What makes a better nanobody against ribosomal protein bS6

The target is small ribosomal subunit protein bS6 from Desulfobulbaceae: MRNYESVIIVRPSAGSEAELTGVIDKYSGVITAHEGEIGGVDRWGLKKLAYPISKETQGVYLLFRYTTSPDGIKELERLLRIDDRILKFLTVKLTGEEAPFTPSEDEGGNGDEEAAGDEAEGNDNNEDNGEDNA

The starting nanobody, numbered sequentially like the target, is: QVQLQESGGGLVEAGGSLRLSCLGSGLTDSIVVRGWFRQAPGKEREFVASITMLSGYPNYADSVKGRFTISRDNAKNTVYLQMSSLKPEDTAVYYCAGLLLSREIVWGQGTQVTVSS

Predicted structure:
Amino acid sequence: MRNYESVIIVRPSAGSEAELTGVIDKYSGVITAHEGEIGGVDRWGLKKLAYPISKETQGVYLLFRYTTSPDGIKELERLLRIDDRILKFLTVKLTGEEAPFTPSEDEGGNGDEEAAGDEAEGNDNNEDNGEDNA
Amino acid sequence: QVQLQESGGGLVEAGGSLRLSCLGSGLTDSIVVRGWFRQAPGKEREFVASITMLSGYPNYADSVKGRFTISRDNAKNTVYLQMSSLKPEDTAVYYCAGLLLSREIVWGQGTQVTVSS
């Protein structure tokens, strides 16, 4: 079991108290069904997005702090991807000695191409998420 | 466009203290986690500390626990690394980093910290 934080951004139109409670209950249930435990769920409210997502310029932020199995993470994220209420999510693994994200030590590598500002290797993260907007 | 800029590096005697700052500019609301990494000559870049931007949850490498403290000031878009009980082994270029919602990582240019005996 590992500690995680997930930022889950909900459409403003699904941001009523009743709907947020439904989102929280659903995903807390997914976590606990996979031997997980909820440490807390924080409601951070409506926030302006850094860029539009699915034509929304704002979203309602939820922060889940929890433990679960790797299978729990897979199922959680699978369900989040297909949930029309969810604009975006990001899960960060919280472990004592380990970084919550891996440095890109190879990203400054040589590309030799000026475009190598490293886009070639990789990091098409923007494409994965930023292209959700249409 | 998020940019990160470190400051506060320098030369300090062993046992001393130093505070690094990492100023963010641009679309900083998209940063989910900010942190510090360091790279000593001839070594790979290693994790030092991080803080989640919404909950403020800190995380530390074992080599710095109890000596370093990460903190944030959201009003100033700044993350700090308070370093205490410094050792020569802490000598490195310190980089601040931010993990964006897009999963991209933004790096600062680095600041040199040198701990003399």
């Amino acid at each position: 079991m590992r500690n995680y934080e997930s930022v889950i951004i909900v459409r403003p139109s699904a941001g009523s108290e009743a709907e947020l409670t439904g989102v929280i209950d659903k995903y807390s249930g997914v976590i606990t069904a996979h031997e997980g435990e909820i440490g807390g769920v924080d409601r951070w409210g409506l926030k302006k997005l850094a860029y539009p997502i699915s034509k929304e310029t704002q979203g309602v932020y939820l922060l889940f702090r929890y433990t679960t199995s790797p299978d729990g993470i897979k199922e959680l994220e699978r369900l989040l991807r297909i949930d029309d209420r969810i604009l975006k999510f990001l899960t960060v693994k919280l472990t004592g000695e380990e970084a919550p994200f891996t440095p890109s030590e190879d990203e400054g590598g040589n590309g030799d191409e000026e475009a190598a500002g490293d886009e070639a290797e990789g990091n098409d993260n923007n494409e994965d998420n930023g292209e959700d907007n249409a | 466009q998020v940019q990160l800029q470190e400051s506060g590096g320098g030369l300090v005697e062993a046992g001393g203290s130093l505070r690094l700052s990492c100023l963010g500019s641009g679309l900083t609301d998209s940063i989910v986690v900010r942190g510090w990494f360091r790279q000593a000559p001839g070594k790979e870049r290693e994790f030092v500390a991080s803080i989640t931007m919404l909950s403020g949850y800190p995380n530390y490498a074992d080599s710095v626990k109890g000596r370093f403290t990460i903190s944030r000031d959201n009003a100033k878009n700044t993350v700090y690394l308070q370093m205490s009980s410094l050792k020569p082994e802490d000598t490195a270029v310190y980089y601040c980093a931010g993990l964006l919602l897009s999963r991209e990582i933004v790096w600062g240019q680095g600041t040199q910290v040198t701990v003399s005996s």

All structures and shifts in binding described here are computed, and none has been checked by measurement.

1. What does p.Leu27Phe/p.Ser102Gly do to the starting design? Predicted binding is about the same, so the parent stays. In CDR1, Leu27 touches target Ala50, and the larger Phe also reaches Lys48 and Leu49. CDR3 position 102 only grazes the target, as Ser or Gly. The binder shifts and its Arg103 leaves target Asn125, so the gains and losses may cancel.

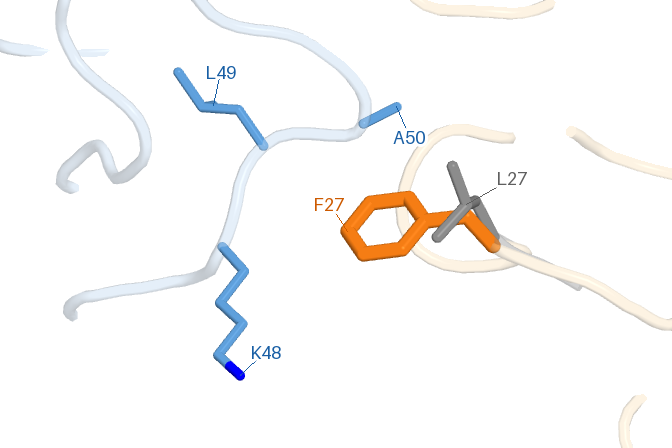
p.Leu27Phe beside target Lys48, Leu49 and Ala50, with the old side chain gray, the new one orange and target residues blue. These views use one predicted model apiece and draw its polar contacts as dashes; only those that persist from model to model count as bonds in the text.

2. How does p.Ala97Phe/p.Arg103Leu fare? It is predicted to weaken binding greatly. In the parent's CDR3, Ala97 sits against target Phe101, while Arg103 meets target Leu90 and Asn125. The mutant has no reliable pose. A ring may not fit where a methyl group did, and Leu removes a positive charge facing an acidic target.

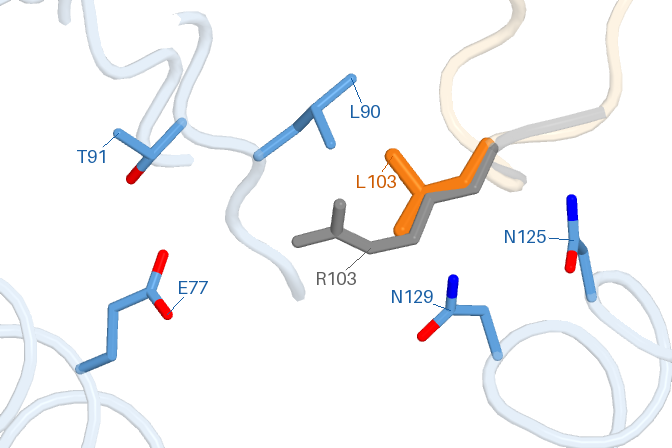
p.Arg103Leu with target Leu90, Thr91 and Asn125.

3. Is there room for p.Val32Arg/p.Leu54Phe? Weaker binding is predicted, with no dependable placement of the binder. The parent's Val32 (CDR1) rests on target Leu90, and its Leu54 (CDR2) covers target Val7, Trp44 and Leu63. Both sites are hydrophobic, so a charge at the first or a rigid ring at the second could be the trouble.

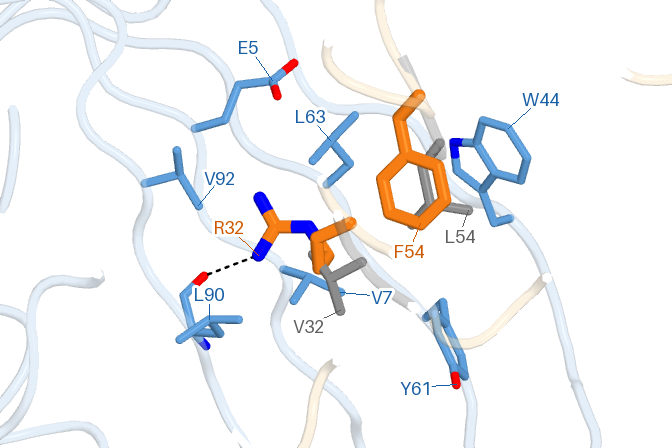
p.Val32Arg and p.Leu54Phe with target Val7, Trp44, Leu63 and Leu90.

4. What about smaller side chains, as in p.Leu54Val/p.Ser55Ala? These changes are predicted to weaken binding, and the pose is uncertain. Val has less reach than Leu toward the target's Trp44 patch. Ala lacks the hydroxyl of binder Ser55, which hydrogen-bonds to target Glu5. Either loss might loosen CDR2.

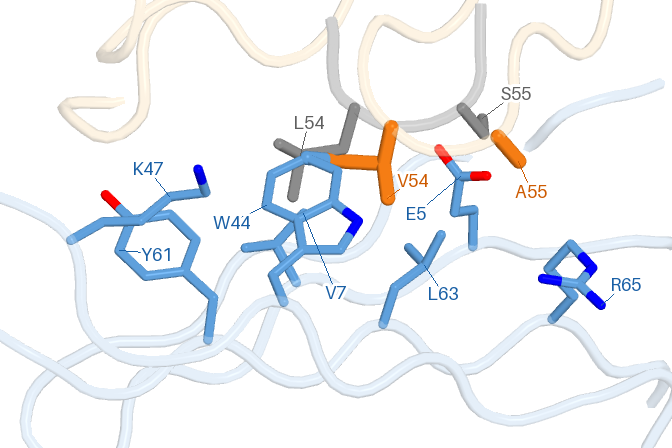
p.Leu54Val and p.Ser55Ala with target Glu5, Val7, Trp44 and Leu63.

5. What happens with p.Ser50Trp/p.Leu101Trp? Predicted binding weakens. In the parent, Ser50 of CDR2 lies against target Pro100, and Leu101 of CDR3 against target Ile9. No clear pose emerges for the mutant, so crowding by the bulky indole rings is only a guess.

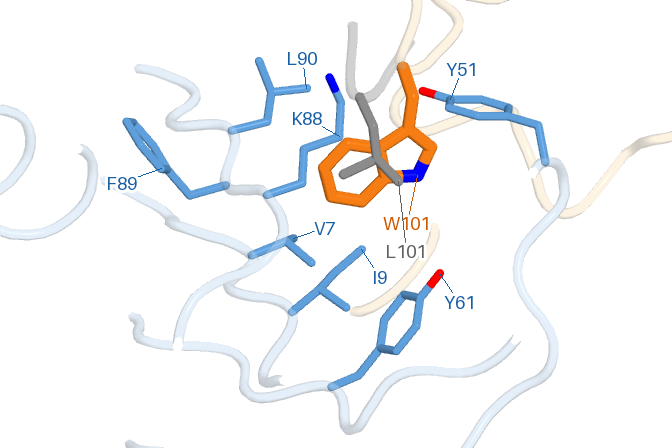
p.Leu101Trp with target Val7, Ile9, Tyr61 and Leu90.

6. How does p.Arg34Met/p.Leu54Met compare? It is predicted to strengthen binding and becomes the parent. Arg34 in CDR1 has no stable target contact, whereas Met34 brushes target Phe101. Met54 keeps Leu's partners, target Val7, Trp44 and Leu63. As the pose shifts, binder Ser50 gains target Phe101 and binder Asn59 hydrogen-bonds to the target Leu94 backbone, though some packing is lost elsewhere. Flexible, uncharged Met plausibly suits both hydrophobic surroundings, but neither change is tested alone.

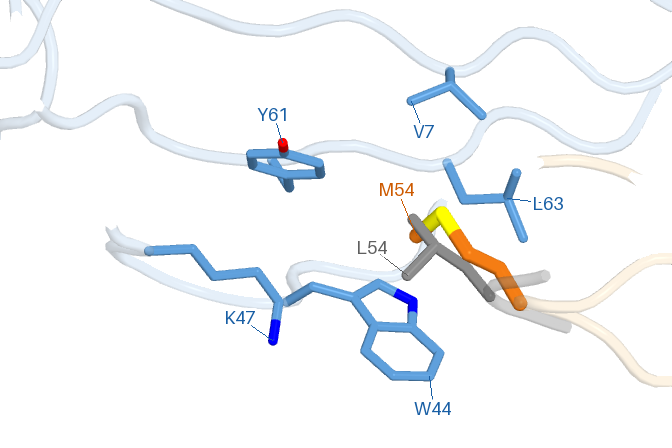
p.Leu54Met with target Val7, Trp44 and Leu63.

7. Where does p.Met34Asp/p.Asn59Ser lead? A large loss of binding is predicted, and the pose becomes unreliable. Asp puts a charge where binder Met34 lies near the ring of target Phe101. In CDR2, Ser may be too short to keep Asn59's hydrogen bond to the target Leu94 backbone or its contact with target Glu97.

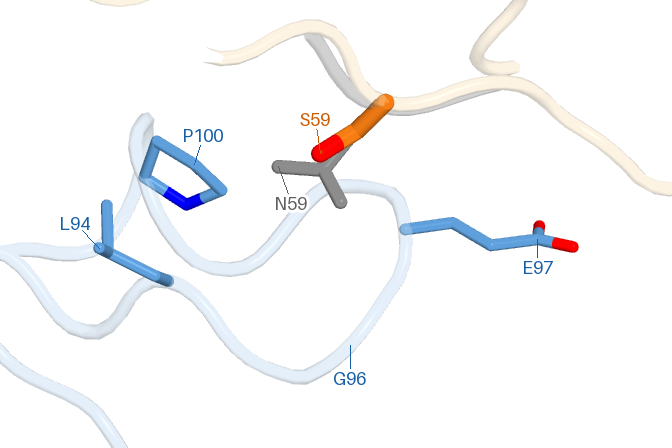
p.Asn59Ser with target Leu94, Gly96 and Glu97.

8. Does the interface accept p.Ala97Ser/p.Arg103Gln? The mutant is predicted to bind more weakly. Binder Ser97 still meets target Phe101, and binder Gln103 still meets target Leu90. Elsewhere some packing returns, but the Ser50 contact and Asn59 hydrogen bond gained in mutant 6 disappear. A hydroxyl beside a hydrophobic ring, or the missing positive charge, may contribute.

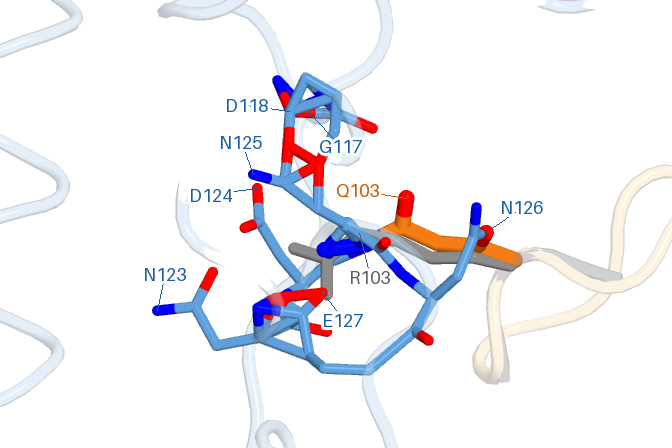
p.Arg103Gln with target Asp124, Asn125 and Glu127.

9. And p.Gly98Leu/p.Arg103Asn? These CDR3 changes are predicted to weaken binding. Gly98 lightly touches target Phe101, but Leu98 finds no steady partner, while Asn103 keeps target Leu90. The binder moves, and its Ser50 loses target Phe101. A side chain at 98 may disturb the loop, and the charge at 103 is again absent.

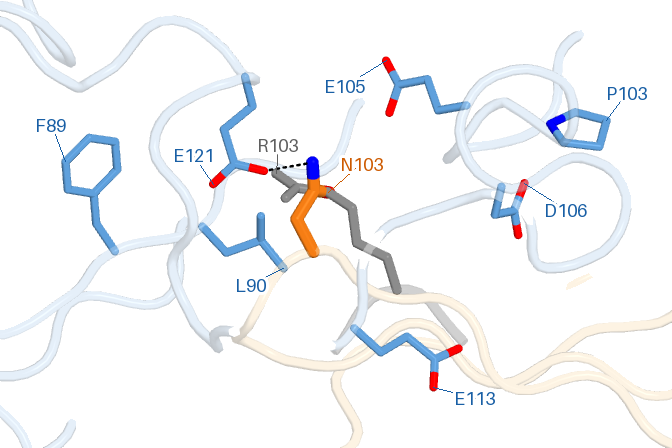
p.Arg103Asn with target Leu90, Glu105 and Asp106.

10. What comes of p.Met54Tyr/p.Leu101Tyr? Binding is predicted to weaken. Tyr54 keeps the same partners as Met. Binder Leu101 touches target Val7 and Leu90 in this parent, whereas Tyr101 spreads over Ile9, Tyr51, Tyr61, Lys88 and Leu90 and hydrogen-bonds to the Ala50 backbone. Binder Asn59 loses its bond to target Leu94, but the contacts otherwise do little to explain the result.

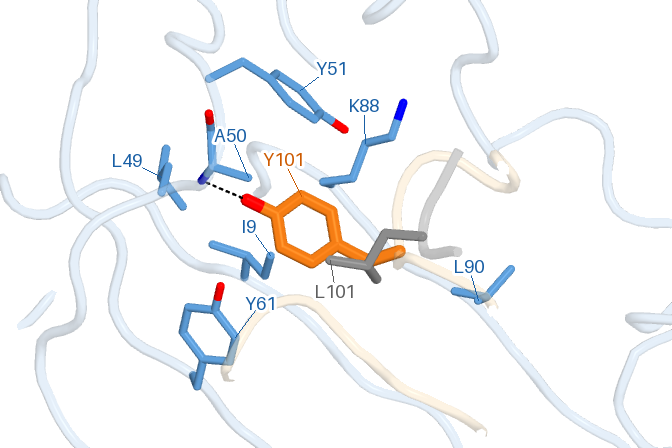
p.Leu101Tyr with target Ile9, Ala50, Tyr51, Tyr61, Lys88 and Leu90.

11. What is the effect of p.Asp29Tyr/p.Thr52Tyr? Predicted binding falls sharply, and the mutant cannot be placed with confidence. Asp29 in CDR1 has no lasting contact, and Thr52 in CDR2 just skims target Glu5 and Leu94. Light contact need not mean spare room, and Tyr52 may crowd that spot, though either change could be responsible.

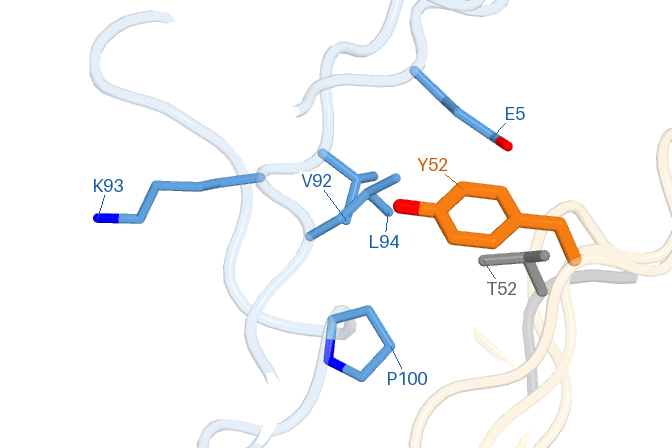
p.Thr52Tyr with target Glu5, Val92 and Leu94.

12. How does the target receive p.Met54Trp/p.Leu101Trp? The pair is predicted to weaken binding greatly. Trp54 adds target Lys47 and Tyr61 to Met's partners, and binder Trp101 adds target Ile9, Tyr61, Lys88 and Phe89 to Leu's. Binder Asn59 again loses its backbone hydrogen bond. Large rings can touch more residues while fitting less well, which may be the case here.

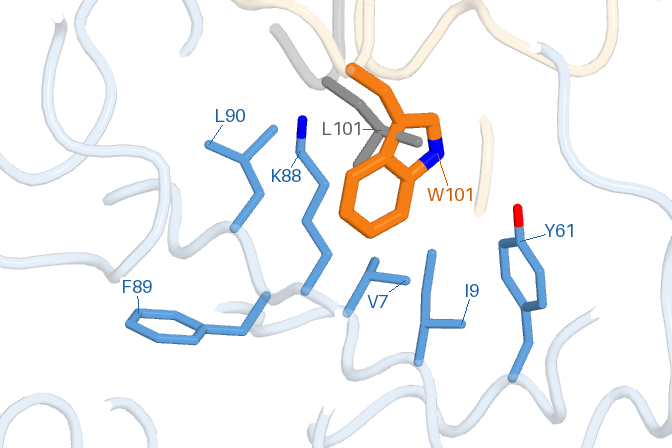
p.Leu101Trp with target Val7, Ile9, Tyr61, Lys88, Phe89 and Leu90.

13. What follows from p.Gly98Thr/p.Leu99Phe in CDR3? The prediction is weaker binding. Thr98 loses Gly's light contact with target Phe101. Phe99 keeps Leu's partners Leu90 and Phe101 but trades target Pro103 for Val92. The pose shifts, costing binder Ser50 its contact and Asn59 its hydrogen bond, so the added bulk may be reseating the binder.

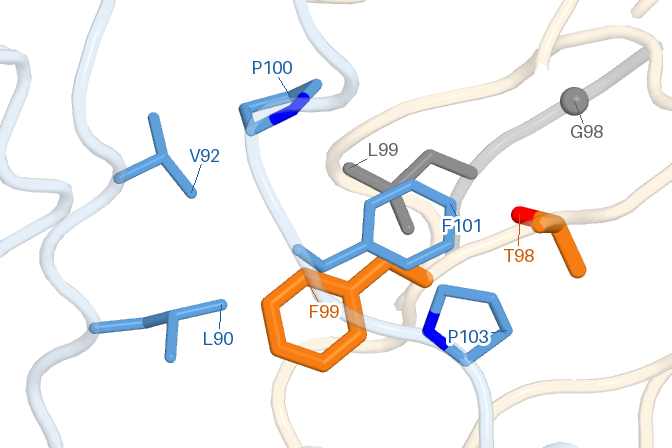
p.Gly98Thr and p.Leu99Phe with target Leu90, Val92, Phe101 and Pro103.

14. How does p.Val32Phe/p.Met54Phe turn out? It is predicted to weaken binding. Where binder Val32 meets target Leu90, Phe32 also reaches Glu5, Ser6, Val7 and Val92. Phe54 adds target Tyr61 to the partners of Met. These wider contacts do not account for the decline, although every mutant with a ring at 54 has fallen behind its parent.

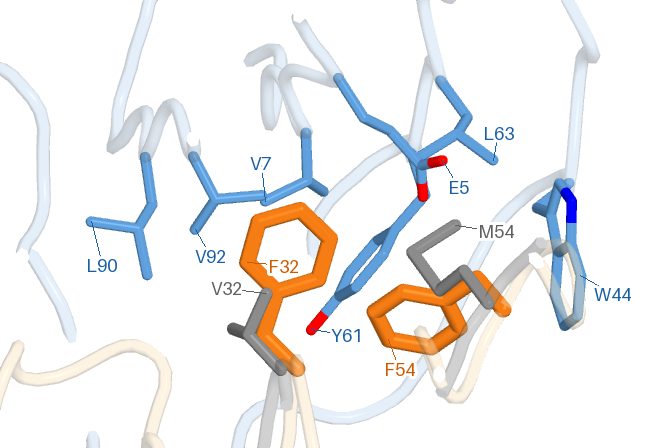
p.Val32Phe and p.Met54Phe with target Glu5, Val7, Trp44, Tyr61 and Leu90.

15. Do the conservative changes p.Val33Ile/p.Ile105Leu matter? They are predicted to weaken binding considerably. In CDR1, Ile33 keeps Val's contact with target Phe101 but exchanges Pro100 for Val92. In CDR3, Leu105 touches target Phe101 as Ile does. The binder shifts, its framework Phe47 leaves target Glu97 and Glu98, and its Met54 leaves target Val7. Packing around target Phe101 seems sensitive to side-chain shape.

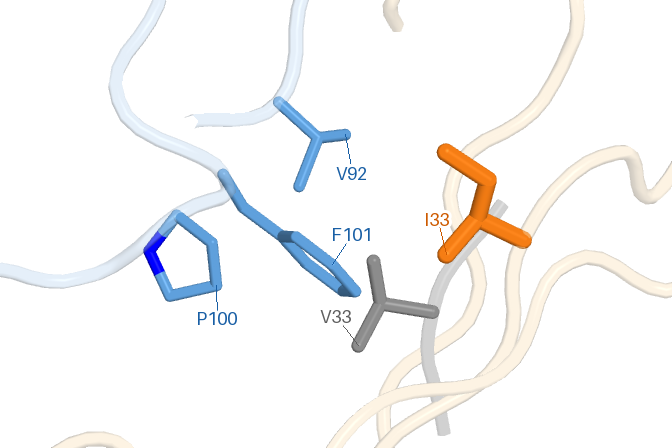
p.Val33Ile with target Val92, Pro100 and Phe101.

16. What does p.Asp29Trp/p.Leu100Glu bring? Binding is predicted to strengthen, making this mutant the parent. Asp29 has no steady partner, but Trp29 lies against target Trp44, Lys47 and Tyr61, and its backbone hydrogen-bonds to Tyr61. CDR3 position 100 only brushes target Leu90, as Leu or Glu. The indole's fit among aromatic rings and a lysine chain is the likelier explanation, though the changes are not separated and Tyr29 brings no gain in its different pairing in mutant 11.

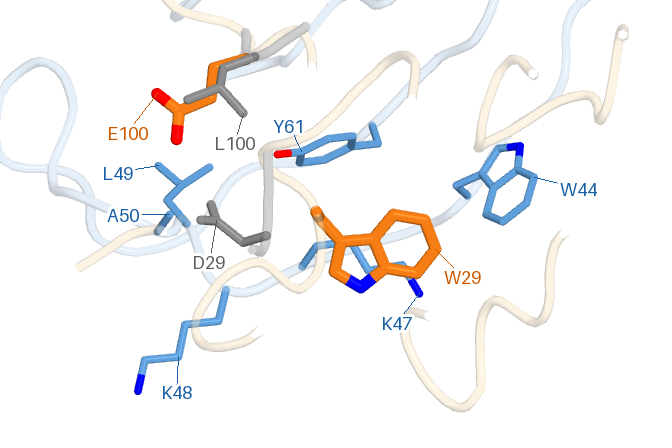
p.Asp29Trp and p.Leu100Glu with target Trp44, Lys47 and Tyr61.

17. How does p.Asn59Gln/p.Leu101Gly perform? Much weaker binding is predicted, with no trustworthy pose. In this parent, Asn59 hydrogen-bonds to the target Gly96 backbone, and binder Leu101 sits against target Ile9 and Tyr61. The longer Gln may misplace the amide, while Gly removes the hydrophobic side chain altogether.

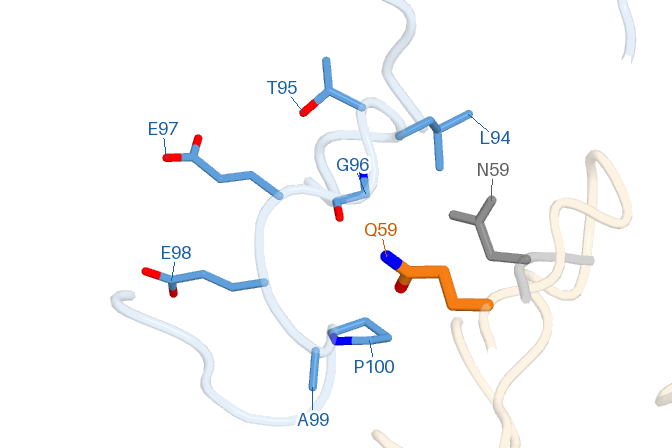
p.Asn59Gln with target Leu94, Gly96 and Glu97.

18. What results from p.Met54Asn/p.Asn59Lys? It is predicted to weaken binding greatly. Polar Asn54 keeps target Trp44 and Leu63 but loses Val7. Lys59 replaces the bond to target Gly96 with bonds to the Lys93 and Glu98 backbones and touches Leu94, while binder Phe47 loses target Glu98. The new bonds apparently do not make up for the lost contacts.

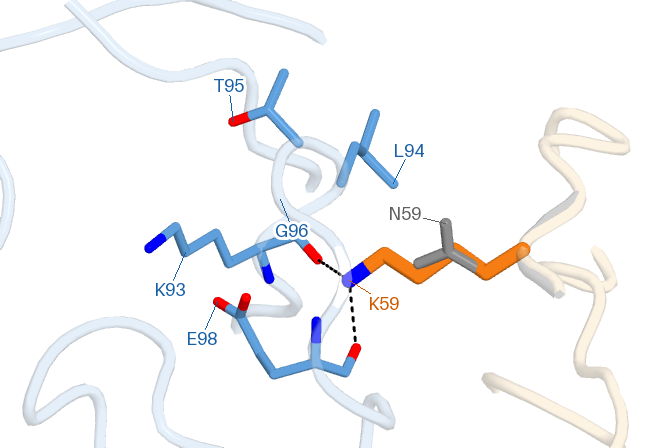
p.Asn59Lys with target Lys93, Leu94, Gly96 and Glu98.

The best design is mutant 16, which carries p.Asp29Trp/p.Arg34Met/p.Leu54Met/p.Leu100Glu. It is predicted to bind far more strongly than the starting nanobody, with moderate confidence in the modelled interface: QVQLQESGGGLVEAGGSLRLSCLGSGLTWSIVVMGWFRQAPGKEREFVASITMMSGYPNYADSVKGRFTISRDNAKNTVYLQMSSLKPEDTAVYYCAGLELSREIVWGQGTQVTVSS

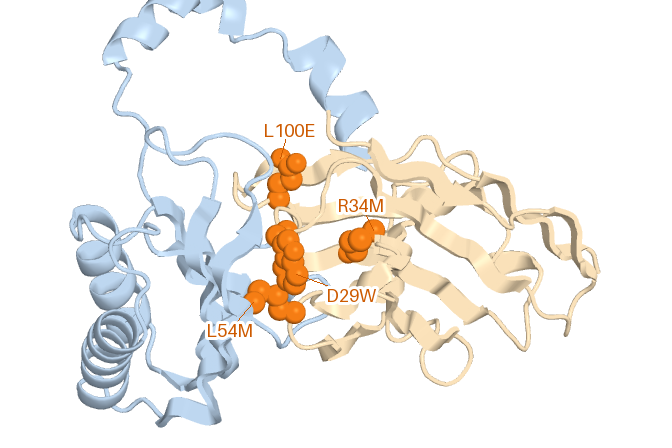
The whole final complex, with the target pale blue, the binder pale orange and side chains that differ from the start as orange spheres.

The predictions favor closely fitted hydrophobic cover of the target's strands. That means binder Trp29 against target Trp44, Lys47 and Tyr61, and a flexible Met54 over Val7, Trp44 and Leu63. Modest aliphatic side chains complete the cover, with binder Val32 and Leu99 on target Leu90 and binder Leu101 on target Ile9 and Tyr61. Around target Phe101, the predictions favor keeping binder Val33, Phe37, Ser50, Ala97 and Leu99, with uncharged Met34 and Gly98 nearby.

The favored polar residues are binder Ser55, bonded to target Glu5, and Asn59, bonded to the backbone near target Gly96. Binder Arg103 is also favored, perhaps because its charge complements target Asp106 and Glu107, which it touches in the final model.

The predictions disfavor rings at binder positions 32, 54, 99 and 101, charge at 34, small or polar residues at 54, and replacement of Asn59 or Arg103. Since all changes come in pairs, each single-position preference is an inference. Overall, the models favor adding a contact where the binder has none over enlarging side chains that already fit.